# Substitutions in a minibinder against a Pseudorhizobium aldehyde-activating protein

The target is an aldehyde-activating protein from Pseudorhizobium.

Target sequence: MTEIYEGGCFCGRIRYRQHGRPMFVHCCHCRDCQRQSGSAFAVNALIEADRVEIVEGEPVMITLPTDSGYPHDVYRCPQCQSALWSDYGRRGWLRFMRVTTLDRADEFAPDIHIFTRSRLPWVRLPESAIAVEEYYSPAKLWPQQSLDRREAARLKAGSDR

Starting binder sequence: GKSMKELLEEAIKELKEAIENGSFTPEKVVKSEAMKNLLKLPQEFEDELPPDVVDFIIQFKSNISESGIEQLIEEMEEFLKKL

Every structure and outcome here is computed by a predictive model, and none is measured in an experiment.

## Step 1: F60W and S67N

The substitutions F60W and S67N give predicted binding about level with the parent sequence, at this point the starting binder.

In binder helix 4, F60 forms a backbone-to-backbone hydrogen bond with target S68, whereas the larger W60 simply rests against that residue. Position 67, in helix 5, only grazes target E134 as either serine or asparagine. Elsewhere, binder D55 gains a salt bridge to target R150, while binder D55 and Q71 lose hydrogen bonds to target Y135. Gains and losses may roughly cancel, and neither substitution is kept.

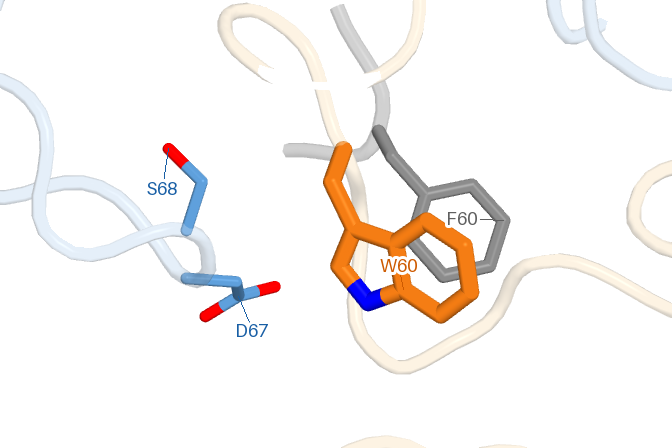
F60W near target D67 and S68, with the old side chain in gray, the new one in orange and target residues in blue. The close-ups each come from a single predicted structure, whose polar contacts are dashed; the text goes by what most predictions agree on, which may be fewer bonds.

## Step 2: D55V, I58V and F60W

With D55V, I58V and F60W, predicted binding weakens sharply.

The model cannot place this binder reliably, so only the old contacts offer clues. In helix 4, D55 forms a salt bridge with target R91 and a hydrogen bond with Y135, and I58 lies against target Y70, Y88, G89 and R91. Valine removes the charge at 55 and shortens the hydrophobic side chain at 58. Since F60W was tolerated in step 1, the valines are the likelier cause. The parent sequence stands.

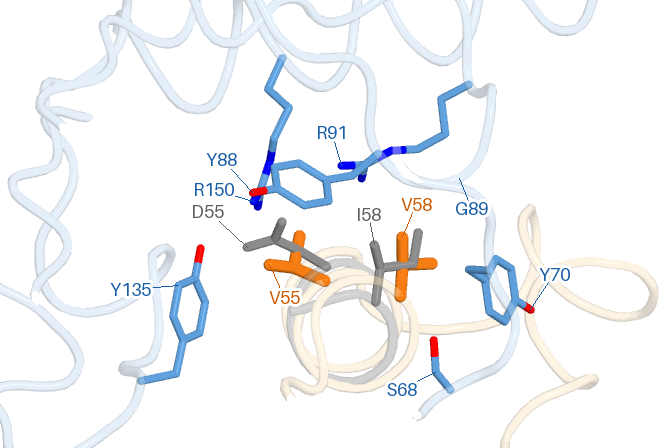
I58V and D55V with target S68, Y70, Y88, G89, R91, Y135 and R150.

## Step 3: K61M and S62M

With K61M and S62M in place, the binder is predicted to outbind the parent sequence.

Both positions lie in helix 4. K61 touches target Y88 and F115, while S62 scarcely reaches the target. In the new pose, M61 lies against target S68 and Y70 and hydrogen-bonds to S68 through its backbone, and M62 contacts target T66, Y70 and Y88. Methionine is flexible and nonpolar, which plausibly suits these tyrosine rings, though the credit cannot be divided between the two. Both enter the parent sequence.

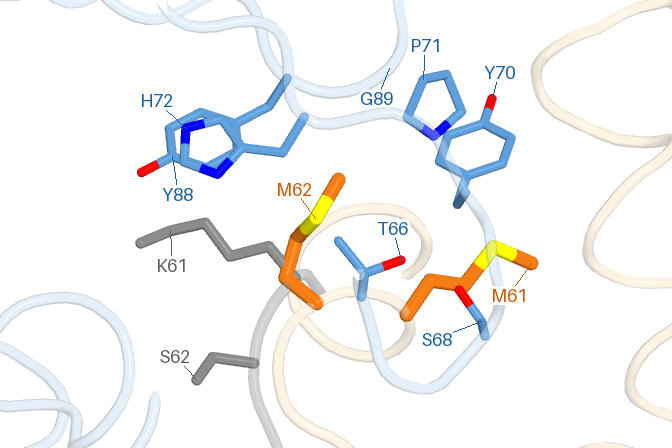
S62M and K61M, with the old binder overlaid on the new pose, near target T66, S68, Y70 and Y88.

## Step 4: Q43N and Q71I

Predicted binding with Q43N and Q71I worsens.

Position 43, in helix 3, only brushes target Y70 before and after. In helix 5, Q71 touches target E134 and hydrogen-bonds to the backbone of Y135; isoleucine keeps the first contact but has no polar group for the second. Binder D47 also loses its salt bridge to target R161, and binder P51 its contacts with R150 and R154. The Q71 bond disappeared without a net penalty in step 1, so the wider losses may matter more. Both substitutions are dropped.

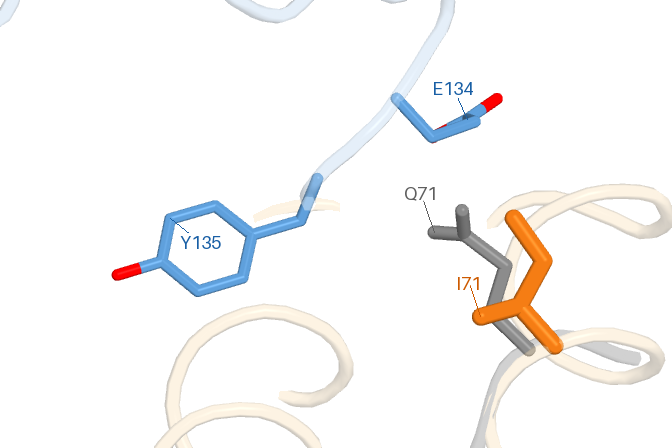
Q71I beside target E134 and Y135.

## Step 5: D52E and Q71F

Swapped into the parent sequence, D52E and Q71F severely impair predicted binding.

D52, in helix 4, fits against target S137, P138 and A139. It hydrogen-bonds to S137 and the A139 backbone and forms a salt bridge with R150. Glutamate has the same charge and one more methylene, yet makes none of these bonds, suggesting that the site needs a carboxylate at just the right reach. Binder F71 trades the glutamine's contacts for packing against target Y135 and Y136, and may share the blame. Neither is kept.

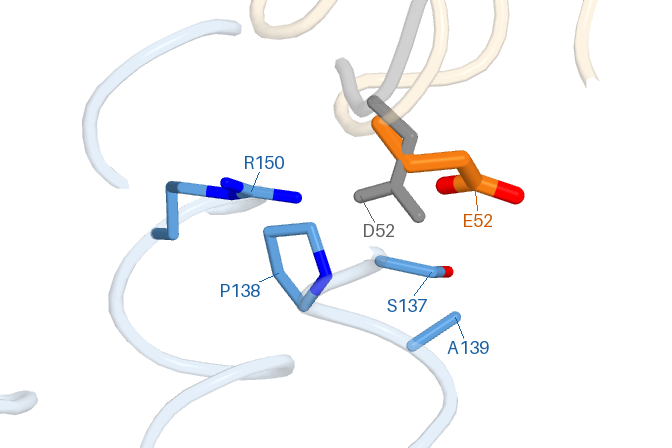
D52E with target S137, P138, A139 and R150.

## Step 6: E46D and F56T

The pair E46D and F56T falls below the parent sequence in predicted binding.

From helix 3, E46 makes a hydrogen bond to target W93 and a salt bridge to R161. The shorter aspartate retains only a backbone hydrogen bond to target R154. In helix 4, F56 covers target Y135, Y136 and S137, whereas threonine makes no lasting contact. Both side chains appear to fall short of their partners, and either could account for the decline. The parent sequence is unchanged.

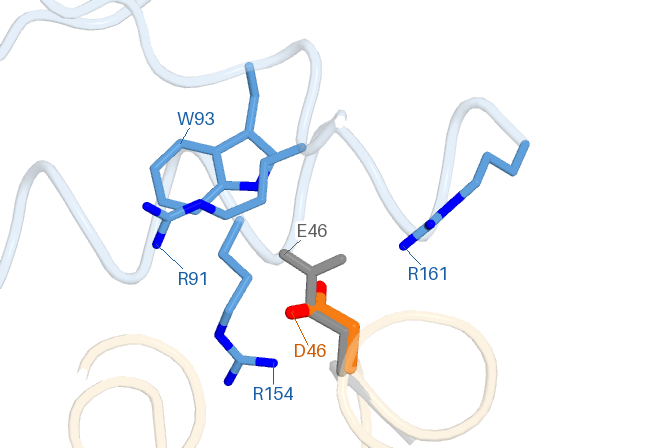
E46D with target R91, W93, R154 and R161.

## Step 7: D47E and D52E

With D47E and D52E, predicted binding drops steeply.

D47, in helix 3, has a backbone hydrogen bond to target R154 and a salt bridge to R161, while E47 only skims R154 and G158. Binder E52 again loses the bonds to target S137, A139 and R150. Two large declines now share D52E, which points to it as the main cause, although it has not been tested alone. Both substitutions are discarded.

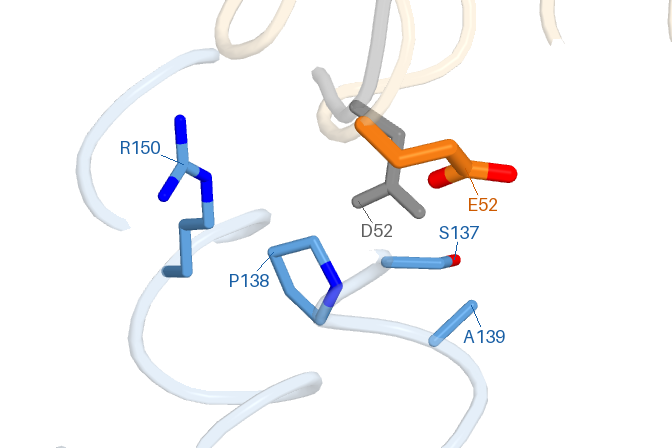
D52E next to target S137, P138, A139 and R150.

## Step 8: Q43L and L49V

With Q43L and L49V in place, the binder is expected to underperform the parent sequence.

Binder Q43 lightly touches target Y70, and L49, in the loop before helix 4, lightly touches target R154. Neither replacement holds a steady contact. Such small changes at the interface do not explain the result, and neither substitution is carried forward.

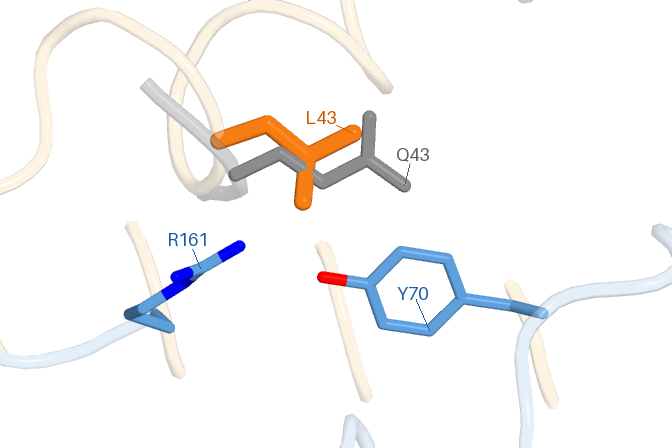
Q43L near target Y70 and R161.

## Step 9: I58L and I64T

Predicted binding with I58L and I64T becomes much worse.

Binder I58 sits against target Y70, Y88 and R91. Leucine, the same size but branched farther from the backbone, loses Y88. In the loop after helix 4, I64 contacts target D67, which the smaller, polar threonine hardly reaches. Binder E46 also loses its bonds to target R154 and R161. Side-chain shape may matter at 58, but the threonine could also be responsible. Both isoleucines stay.

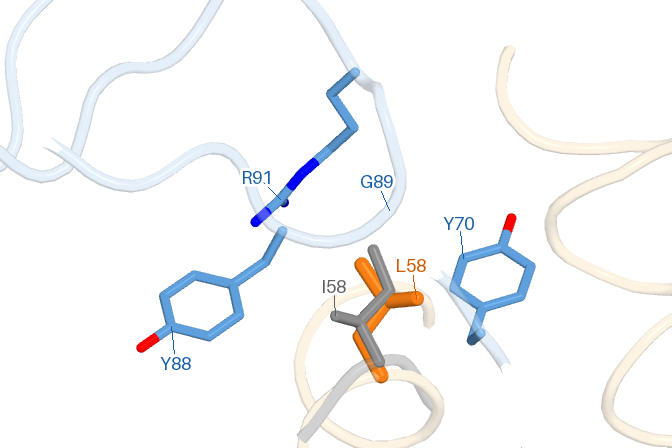
I58L among target Y70, Y88, G89 and R91.

## Step 10: D47E, Q71N and E78S

Introduced together, D47E, Q71N and E78S leave predicted binding about the same.

Binder E47 keeps the backbone hydrogen bond to target R154 and touches G158, but lacks the salt bridge to R161. Binder N71 loses the hydrogen bond to target Y135, and position 78, in helix 5, has no stable contact either way. Neither lost bond seems essential, and the tolerance of D47E here strengthens the case against D52E in step 7. The parent sequence stands.

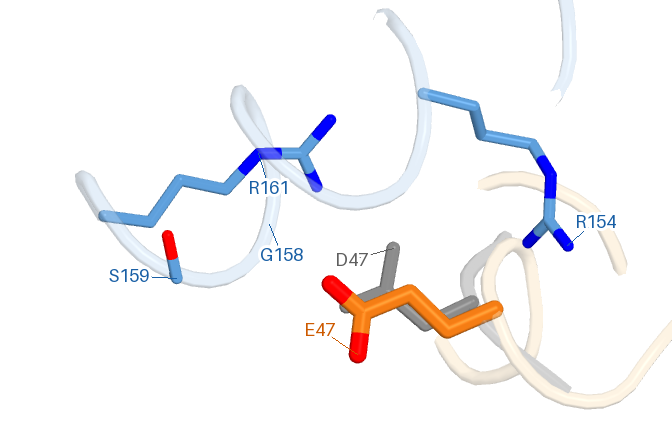
D47E with target R154, G158, S159 and R161.

## Step 11: P42L and Q59F

The pair P42L and Q59F outperforms the parent sequence in predicted binding.

In helix 3, position 42 contacts target Y70 as either proline or leucine. In helix 4, Q59 touches only target Y135, whereas F59 reaches Y88, F96 and Y135. A phenyl ring among three aromatic residues is a plausible source of the gain, though leucine may also help by favoring a regular helix. Binder P26 and M62 gain contacts with target D67. Binder E46 loses its bonds to target R154 and R161, so these appear dispensable. Both substitutions join the parent sequence.

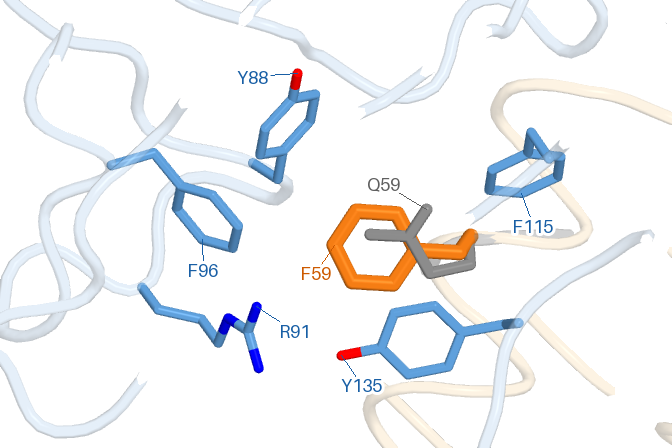
Q59F with target Y88, R91, F96, F115 and Y135.

## Step 12: D55N and I58L

With D55N and I58L, predicted binding weakens greatly.

Binder D55 now forms salt bridges with both target R91 and R150 and a hydrogen bond with Y135. Asparagine is similar in shape but neutral, and keeps only a hydrogen bond to R91 and some contact with Y135. Binder L58 retains target Y70 but loses Y88 and R91. Lost charge pairing and poorer packing probably both count, and neither substitution is kept.

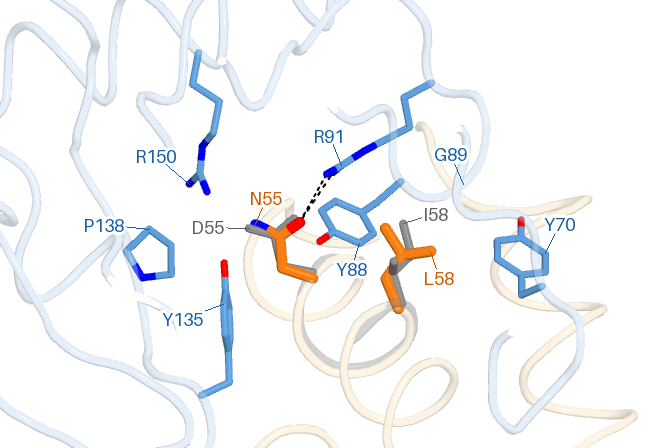
D55N and I58L with target Y70, Y88, R91, Y135 and R150.

## Step 13: D47F, E70K and F79Y

With D47F, E70K and F79Y in place, the binder is predicted to bind better than the parent sequence.

Binder F47 keeps the backbone hydrogen bond to target R154 and replaces the salt bridge with packing against A157, G158 and R161. Small alanine and glycine residues leave room for a ring to lie against the target helix. Binder E46 also regains its backbone bond to R154. Positions 70 and 79, in helix 5, have no persistent target contact before or after, so F47 is the likeliest contributor, though it is not isolated. All three are carried forward.

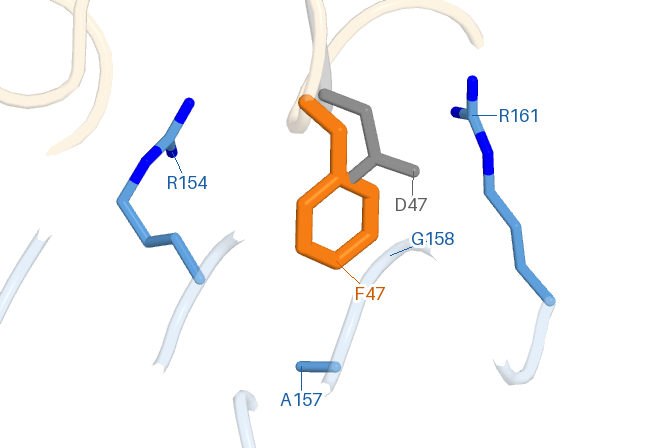
D47F with target R154, A157, G158 and R161.

## Step 14: D55E, I58F and M62Q

Predicted binding with D55E, I58F and M62Q worsens markedly.

All three lie in helix 4. E55 keeps the salt bridge to target R91 but loses R150 and Y135, so charge alone seems insufficient. The bulkier F58 touches target Y70, G89 and R91 but loses Y88, as does neighboring binder F59. The polar Q62 keeps target T66, D67 and Y88 but loses Y70. These changes seem to disturb the fit around the tyrosines, and all three are dropped.

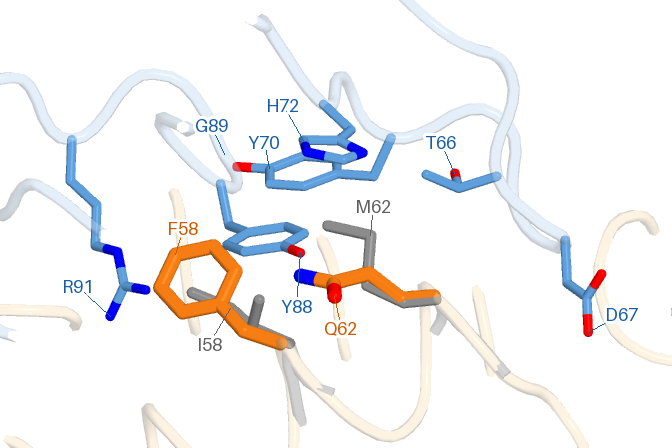
M62Q and I58F with target T66, D67, Y70, Y88, G89 and R91.

## Step 15: F56Q and N63Q

Swapped into the parent sequence, F56Q and N63Q make little difference to predicted binding.

Binder Q56 exchanges the ring's contacts with target Y135, Y136 and S137 for a hydrogen bond to the Y136 backbone. This may compensate in a way that threonine, with no steady contact in step 6, could not. In the loop after helix 4, Q63 keeps the asparagine's contact with target C30 and trades F115 for D32. Neither substitution is kept.

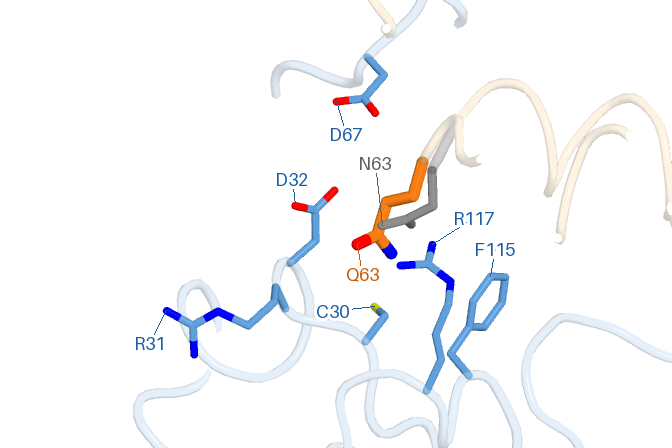
N63Q near target C30, D32 and F115.

## The best design and what the target favors

The best design comes from step 13 and carries P42L, D47F, Q59F, K61M, S62M, E70K and F79Y. It is predicted to bind far better than the starting binder, with a confidently modelled interface.

Final binder sequence: GKSMKELLEEAIKELKEAIENGSFTPEKVVKSEAMKNLLKLLQEFEFELPPDVVDFIIFFMMNISESGIKQLIEEMEEYLKKL

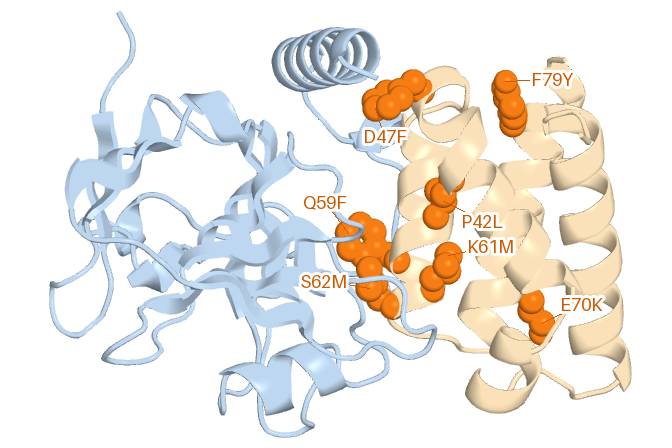
The whole final complex, with the target in pale blue, the binder in pale orange and side chains that differ from the start as orange spheres.

The predictions favor an interface carried by binder helix 4, with aspartate at 52 for target S137, A139 and R150, and at 55 for target R91, R150 and Y135. Beside this polar core, they favor hydrophobic side chains against the target's aromatic surface of Y70, Y88, F96 and Y135: isoleucine at binder position 58, phenylalanine at 59 and methionine at 61 and 62. Helix 3 adds leucine at 42 against target Y70 and phenylalanine at 47 against target A157, G158 and R161. Binder position 56 seems to need enough reach to meet target Y136, by either packing or hydrogen bonding.

Although the substitutions were all tested in groups, the predictions argue against lengthening either core aspartate, removing the charge at 55 or reshaping I58, since every such variant fares far worse. Binder Q43, L49 and I64 are also safer left alone, on thinner evidence. Even conservative substitutions appear risky in the core, where this target seems to ask for exact length and shape as well as suitable chemistry.